Interviewer: How does a minibinder grip a site made of exposed strand edges and greasy side chains? The target is a seed-plant pectate lyase, and the binder has 89 residues.

Target: MKKLLVILFGASDSYSADKKMQVTVALNHFGKGLVERMPRCRFGFIHVVNNDYNHWFLYAIGGTNNPTIISQGNRYSAPGFGAKEVTCRGLLKPAQWKNWNWVSQGDHFESGAFFTPSGNPSASKRFGADKMMPFKPGQMVPELTKYAGPLSCSIGRPY

Starting binder: MSDYFKEFTEWALKNAKEAYKKRKNLKEKSLELELYIDENGNLVVTVREGEDEESSSLVLAILVRYDDKNIAIFVRADGTLLFRVLDDE

Computed backbone of the complex, before any changes:
């Protein structure tokens, strides 16, 4: 199993400053062999837009400590066997995370992939459209990310 | 779209195209990126090489907004970091 491209946000004890951080992860290709934490978030506002997620091993998007996560226009292609869920909230129970604002809009899901939302489905409106990167439909992601990772797809190949 | 999102998108695509042209000469790496705000209010970005295994990602593009600044971060597969401060407008 390949070692990871891992993205961690909010790693220190400076938790009030981390709450004010806004992060946009956009136009990336997270390819086969990546395990988890694409990103893993603590606190803050994270906008994941127009990325290609292909065959993660455990999960793609993780978080603890009540981050707001807005997923828009991504392509999520689940592995053929195993972990279909895009999202992970660590070892926490639903009662602990049910009010965290995690929203999926315009994402394209393949191979049984799914995103588990929580909180207010309109949470993206907190910042307004002029403060969030506009997204394109997730079906366009292969074209948008063609320079970000390996490669043109062949017929019958997932990615 | 705000001007800085357009500037970020154009900058990220330009750099991705350049990395793609050189992809056969790039050593793919397992990378770990960490972002946080330190006790002095500074944005800290760290990148570490993972073990010597292949990565299936060529580049990573991230935009961070903090303290009314927009900081675009671009990581190449060889671990090289590029930064660009983008104006609001």
């Amino acid at each position: 199993m390949k070692k990871l491209l891992v993205i961690l946000f909010g790693a220190s004890d400076s938790y009030s400053a981390d709450k004010k951080m806004q992060v946009t992860v956009a136009l990336n290709h997270f390819g086969k062999g990546l395990v988890e934490r694409m990103p893993r978030c603590r606190f803050g506002f994270i906008h994941v837009v127009n990325n290609d997620y292909n065959h993660w091993f455990l999960y793609a998007i993780g978080g603890t400590n009540n981050p707001t996560i807005i997923s828009q226009g991504n392509r999520y292609s689940a592995p053929g066997f195993g972990a279909k869920e895009v999202t992970c909230r660590g070892l926490l129970k639903p009662a602990q995370w049910k009010n965290w604002n995690w929203v999926s809009q315009g994402d394209h899901f393949e191979s049984g992939a799914f995103f588990t939302p929580s909180g207010n489905p309109s949470a993206s409106k907190r910042f307004g459209a002029d403060k969030m990167m506009p997204f394109k439909p997730g079906q366009m992601v292969p074209e948008l990310t063609k320079y970000a990772g390996p490669l043109s797809c062949s017929i019958g190949r997932p990615y | 779209m705000s001007d800085y999102f357009k500037e970020f998108t154009e900058w990220a695509l330009k750099n991705a195209k350049e990395a793609y042209k050189k992809r056969k000469n790039l050593k793919e790496k397992s990378l770990e990126l960490e972002l946080y705000i330190d006790e002095n209010g500074n944005l800290v970005v760290t990148v570490r090489e993972g073990e010597d295994e292949e990565s299936s990602s060529l580049v990573l593009a991230i935009l961070v907004r903090y303290d009314d600044k927009n900081i675009a971060i671009f990581v190449r597969a060889d671990g090289t970091l590029l930064f660009r401060v983008l104006d609001d407008e």

Designer: Strand edges offer backbone hydrogen bonds, while nonpolar side chains need cover from water. Here the binder's first and third strands pair with the target, and its first helix lies alongside. Every structure and change in binding I describe is computed, not measured.

Interviewer: What happens with Leu58→Val, Ala61→Asn and Arg65→Glu in the binder?

Designer: That mutant is predicted to bind far worse than the start. These positions made backbone hydrogen bonds to target Ala148, Asn28 and Gln22, respectively. No reliable complex emerges, so no single mutation can be blamed.

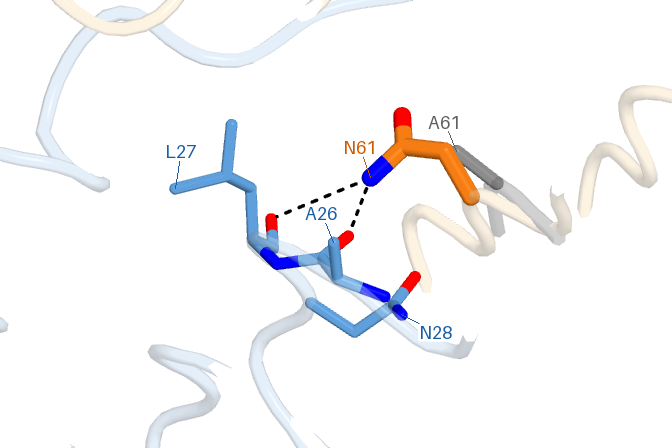
Ala61→Asn near target Ala26, Leu27 and Asn28, with the old side chain gray, the new one orange and target residues blue. Each close-up shows one of several predicted models, with close polar atoms joined by dashes; the text follows the consensus of the predictions, so the two can differ.

Interviewer: And Leu31→Tyr, Glu34→Asn and Ala61→His?

Designer: Predicted binding is about unchanged. His61 adds hydrogen bonds to target Leu27 and Asn28, and Asn34 settles against target Leu8, but Tyr31 loses leucine's backbone pairing with target Leu4 and Val6. Gains and losses may cancel, and the start remains the running best.

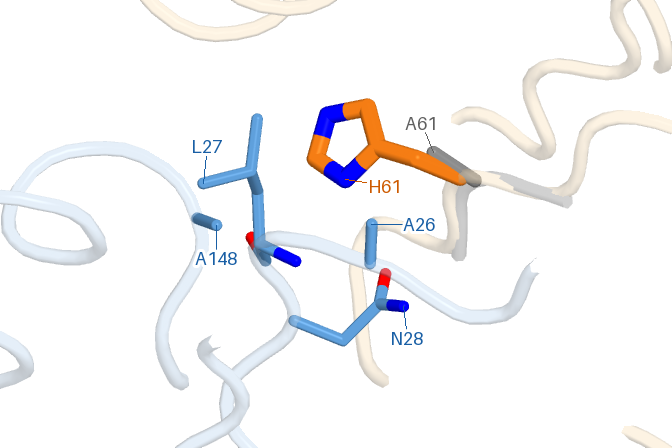
Ala61→His beside target Leu27 and Asn28.

Interviewer: Leu33→Ile, Ile37→His and Ala61→Glu?

Designer: They are expected to hurt badly. Leu33 paired with target Val6 and Leu8, and Ile37 rested against target Ala17 and Met21. Histidine may suit that nonpolar spot poorly, but the mutant's placement is too uncertain to tell.

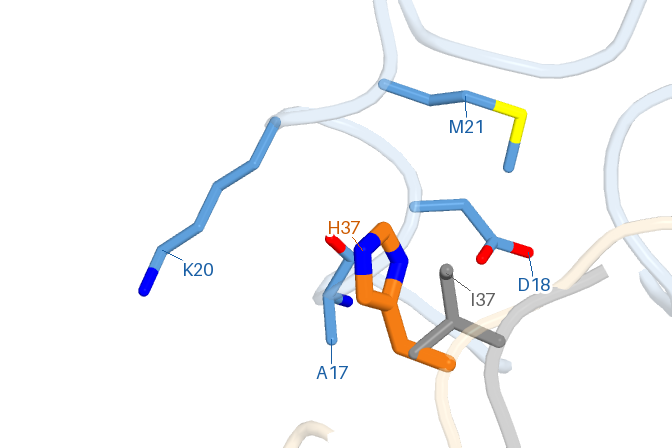
Ile37→His among target Ala17, Asp18 and Met21.

Interviewer: What about Glu32→Asp, Glu34→Gln and Tyr66→Ile?

Designer: Predicted binding is again far worse, with no dependable pose. Glu32 lay against target Val6 and Tyr66 against target Lys20, while Glu34 made little contact. Aspartate is a poor strand former, which could contribute.

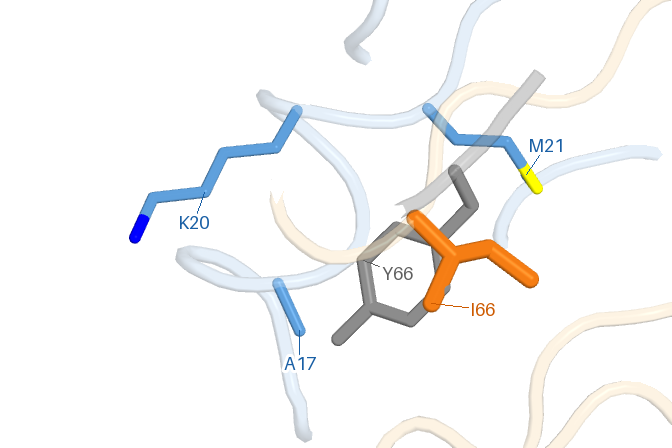
Tyr66→Ile laid onto the earlier pose, near target Lys20 and Met21.

Interviewer: Leu31→Ile, Ser57→Trp and Ile62→Asn?

Designer: These are predicted to impair binding severely. Ser57 hydrogen-bonded to the backbone of target His29, and Ile62 covered target Phe9. A polar amide seems a poor partner for that ring, though no trustworthy structure is available to check.

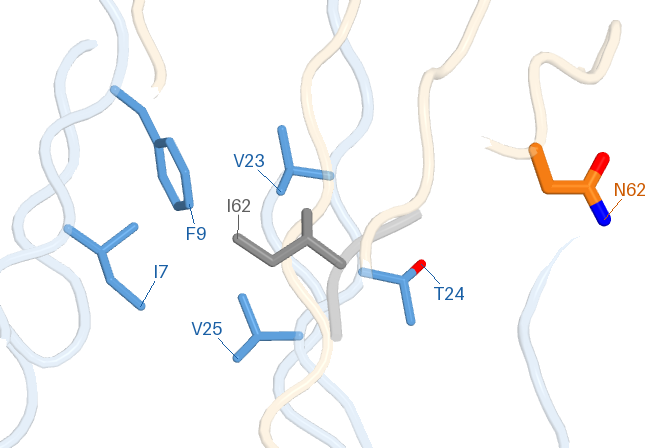
Ile62→Asn laid onto the earlier pose, near target Ile7, Phe9 and Val25.

Interviewer: Suppose Ile62→Arg comes with Glu53→Asp and Glu54→Trp.

Designer: The mutant is predicted to bind much worse, and cannot be placed with confidence. Both glutamates only grazed target Lys3, so my suspicion falls on bringing a charge to the greasy patch around target Phe9.

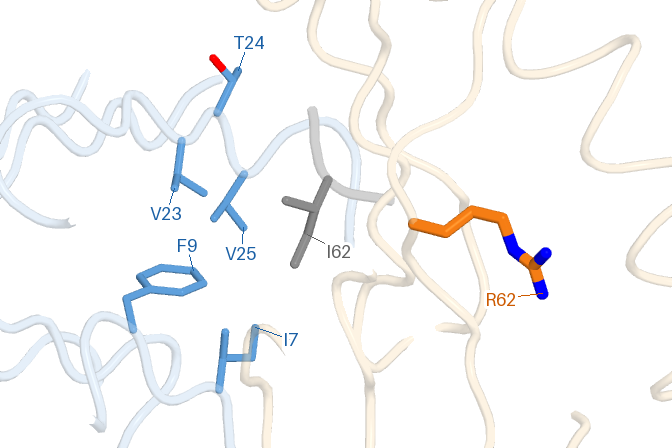
Ile62→Arg laid onto the earlier pose, near target Phe9, Val23 and Val25.

Interviewer: How about Phe5→Ala, Ala16→Lys and Leu31→Ala?

Designer: That set is expected to hurt. Phe5 lay across target Lys131, Met132 and Met133, a stretch alanine hardly reaches. Ala31 loses the backbone pairing, and the binder shifts. Lys16 gains a hydrogen bond to target Asn28, apparently too little compensation.

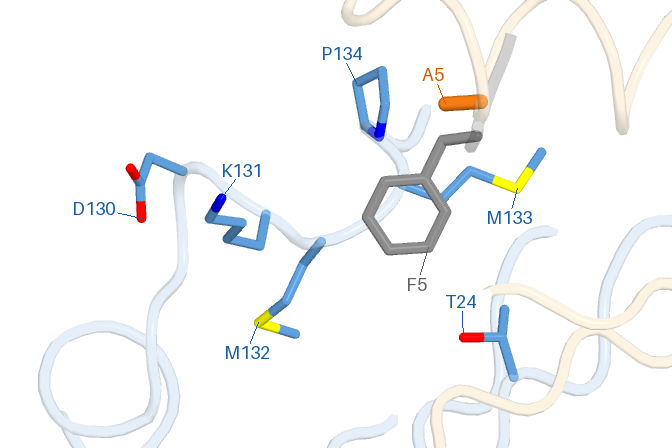
Phe5→Ala beside target Lys131, Met132 and Met133.

Interviewer: Tyr4→Arg, Leu31→Val and Leu35→Val?

Designer: This mutant is predicted to bind better and becomes the running best. Arg4 hydrogen-bonds to the backbone of target Asp130, which tyrosine only brushed. Val31 keeps its pairing and adds contact with target Leu5. Val35 lets go of target Val23 but keeps target Phe9 and its backbone bonds. Valine's preference for strands may help, though the credit is shared.

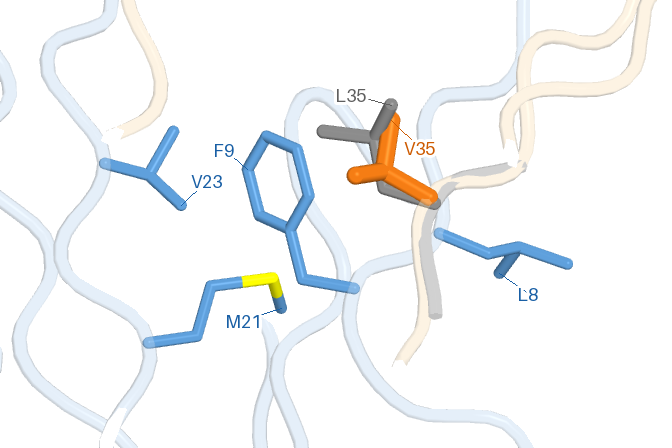
Leu35→Val near target Leu8, Phe9 and Val23.

Interviewer: On that background, Glu32→Thr, Ser57→Val and Leu82→Lys?

Designer: They leave predicted binding about level, so none is kept here. Val57 trades serine's hydrogen bond to target His29 for nonpolar contact with target Leu4, Phe30 and Leu34. Thr32 meets target Val6 as glutamate did, and position 82 has no lasting contact either way.

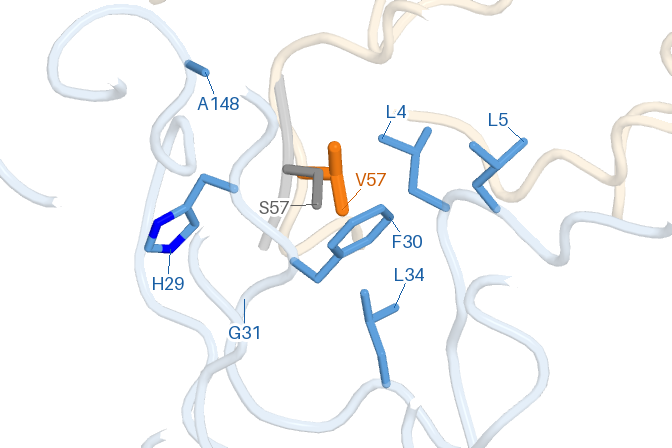
Ser57→Val among target Leu4, His29, Phe30 and Leu34.

Interviewer: Arg4→Glu, Glu34→Asp and Arg65→Leu?

Designer: They are expected to hurt greatly, leaving no credible pose. Arg4 bonded to target Asp130, which glutamate might repel. Glu34 lay against target Leu8, and Arg65 both paired with and leaned on target Gln22. Any of these could matter.

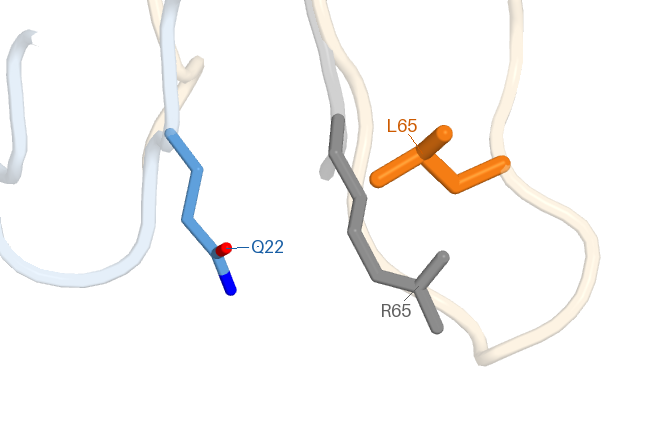
Arg65→Leu laid onto the earlier pose, beside target Gln22.

Interviewer: What of Arg4→Tyr, Glu53→Gln and Ile62→Leu?

Designer: The prediction is for worse binding. Tyr4 keeps the bond to target Asp130 here, and position 53 stays peripheral. Ile62 fitted against target Phe9 and Val25, whereas leucine only skims that area. I infer that shape matters there as well as greasiness.

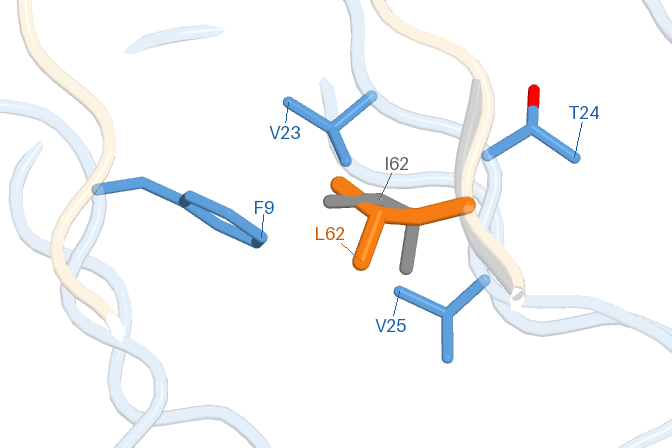
Ile62→Leu near target Phe9, Val23 and Val25.

Interviewer: Glu28→Pro, Glu32→Thr and Ala61→Ser?

Designer: Together they are predicted to improve binding, giving a new running best. The contacts don't explain why: as before, position 28 touches target Leu151, 32 touches target Val6, and 61 makes a backbone bond to target Asn28. Proline may stiffen its loop, and threonine suits strands, although Thr32 brought no net gain in its earlier combination.

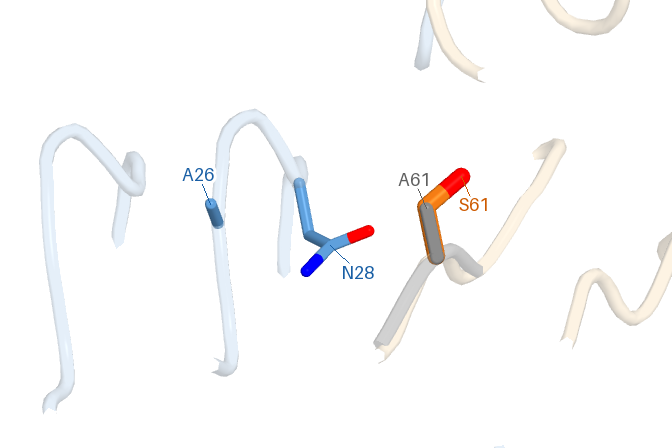
Ala61→Ser beside target Ala26 and Asn28.

Interviewer: From there, Ser2→Pro, Phe5→Tyr and Glu51→Asp?

Designer: Little change is predicted, and the running best stands. Tyr5 stays against target Met132 and Met133 and adds hydrogen bonds to the backbone of target Ala129, Asp130 and Met132. Pro2 moves onto target Ala129, while Asp51 remains out of contact. The new bonds may merely replace bonds to water.

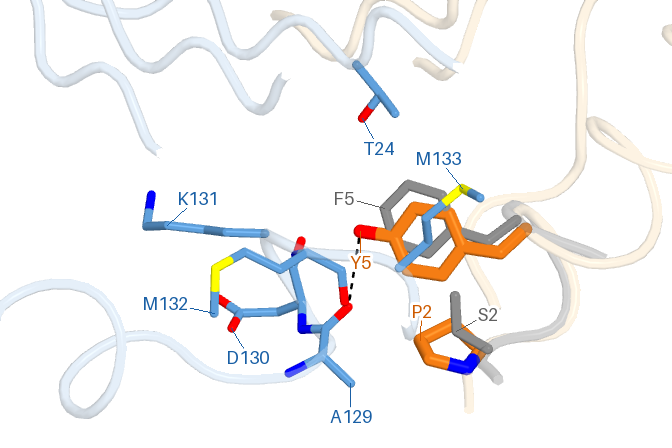
Phe5→Tyr and Ser2→Pro near target Ala129, Asp130, Met132 and Met133.

Interviewer: Met1→Gln, Glu34→Gln and Tyr36→Asp?

Designer: These are expected neither to help nor to hurt, and aren't carried forward. Asp36 keeps tyrosine's contact with target Gly10 and Ala11 and adds a hydrogen bond to the latter's backbone, but nearby target Asp18 may repel it. Gln34 still meets target Leu8, and position 1 moves from target Pro134 to Ala129.

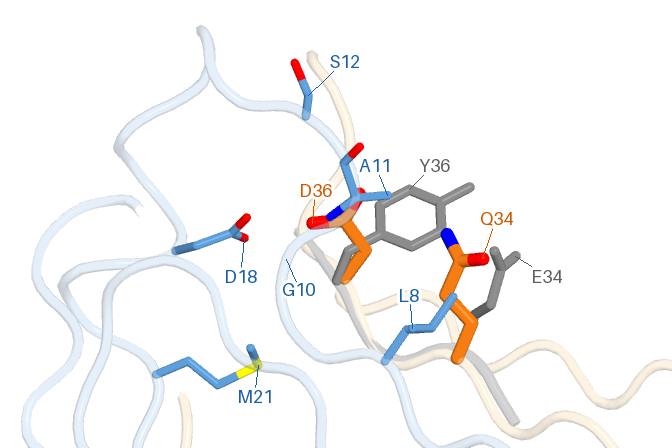
Tyr36→Asp and Glu34→Gln near target Leu8, Ala11 and Asp18.

Interviewer: Phe5→Asn, Phe8→Tyr and Leu63→Val?

Designer: This combination is predicted to impair binding. Asn5 retains only target Met133 from the stretch phenylalanine covered. Position 8 stays marginal, and Val63 preserves the backbone pairing with target Thr24. Losing the ring at position 5 is a plausible cause, as with alanine.

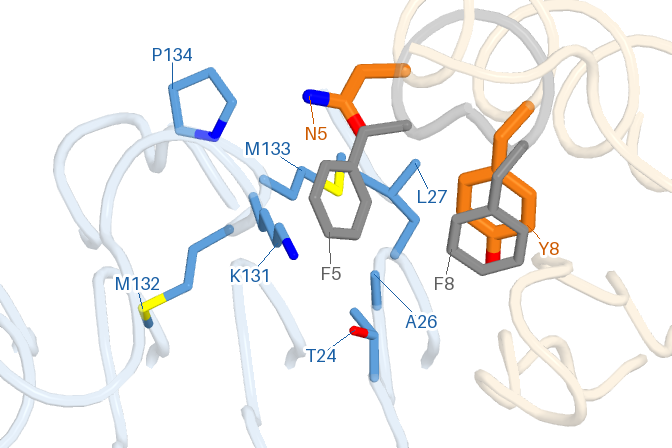
Phe5→Asn and Phe8→Tyr near target Thr24, Ala26 and Met133.

Interviewer: Glu39→Val, Leu60→Thr and Leu63→Thr?

Designer: The mutant is predicted to bind far worse. Leu60 nestled among target Ile7, Asn28 and Phe30, and Leu63 paired with target Thr24. Neither threonine holds a steady contact, and the binder shifts, despite a new backbone bond from Val39 to target Tyr15. Threonine is probably too small and polar for position 60.

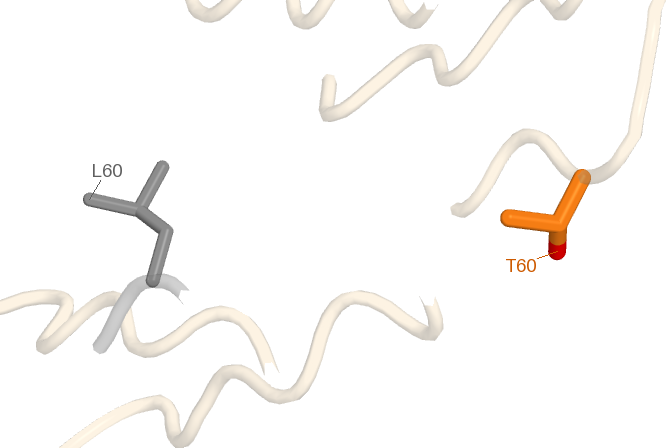
Leu60→Thr, with the old binder laid onto the new pose and no target residue near enough to draw.

Interviewer: Leu13→Phe, Leu33→Tyr and Leu63→Asn?

Designer: They are expected to hurt a great deal, which the contacts don't account for. Phe13 newly reaches target Tyr147, Tyr33 adds target Ile7, and positions 33 and 63 keep their backbone pairing. Replacing these leucines might disturb the binder's own core.

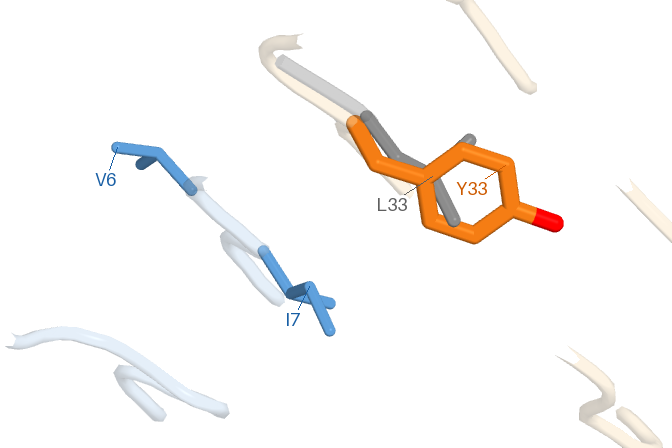
Leu33→Tyr beside target Val6 and Ile7.

Interviewer: Which design comes out best overall?

Designer: The one carrying Tyr4→Arg, Glu28→Pro, Leu31→Val, Glu32→Thr, Leu35→Val and Ala61→Ser. It is predicted to bind better than the start, with a confidently modelled interface.

Final binder: MSDRFKEFTEWALKNAKEAYKKRKNLKPKSVTLEVYIDENGNLVVTVREGEDEESSSLVLSILVRYDDKNIAIFVRADGTLLFRVLDDE

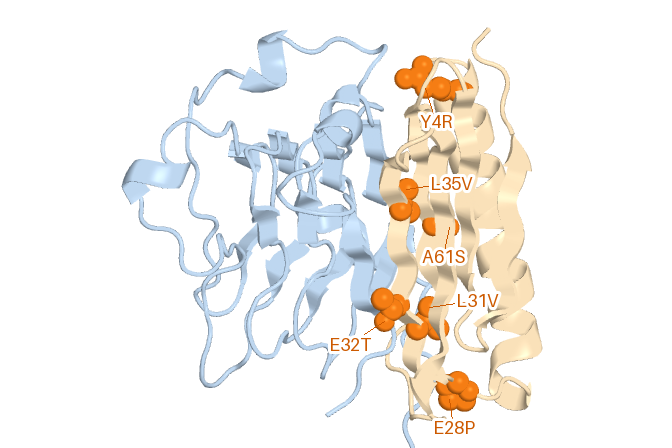
The final complex, with the target pale blue, the binder pale orange and side chains that differ from the start as orange spheres.

Interviewer: So what does this target want?

Designer: The predictions favor backbone pairing along both strands: binder positions 31, 33 and 35 against target Leu4 to Gly10, and 61, 63 and 65 against target Gln22 to Asn28. Valine suits 31 and 35, and a small residue such as serine suits 61. They also favor binder Leu60 and Ile62 over the nonpolar patch of target Ile7, Phe9, Val25 and Phe30, and an aromatic ring at binder position 5 against target Met132 and Met133. Arg4, Pro28 and Thr32 belong to the favored combinations, while binder positions 34, 36 and 57 tolerate some variety.

Avoid polar or charged side chains at binder positions 60 and 62 and small ones at 5, and be wary of replacing binder Leu33, Leu63 or Arg65. Those cautions are inferences from grouped mutations. Extra contacts alone often bring no predicted gain.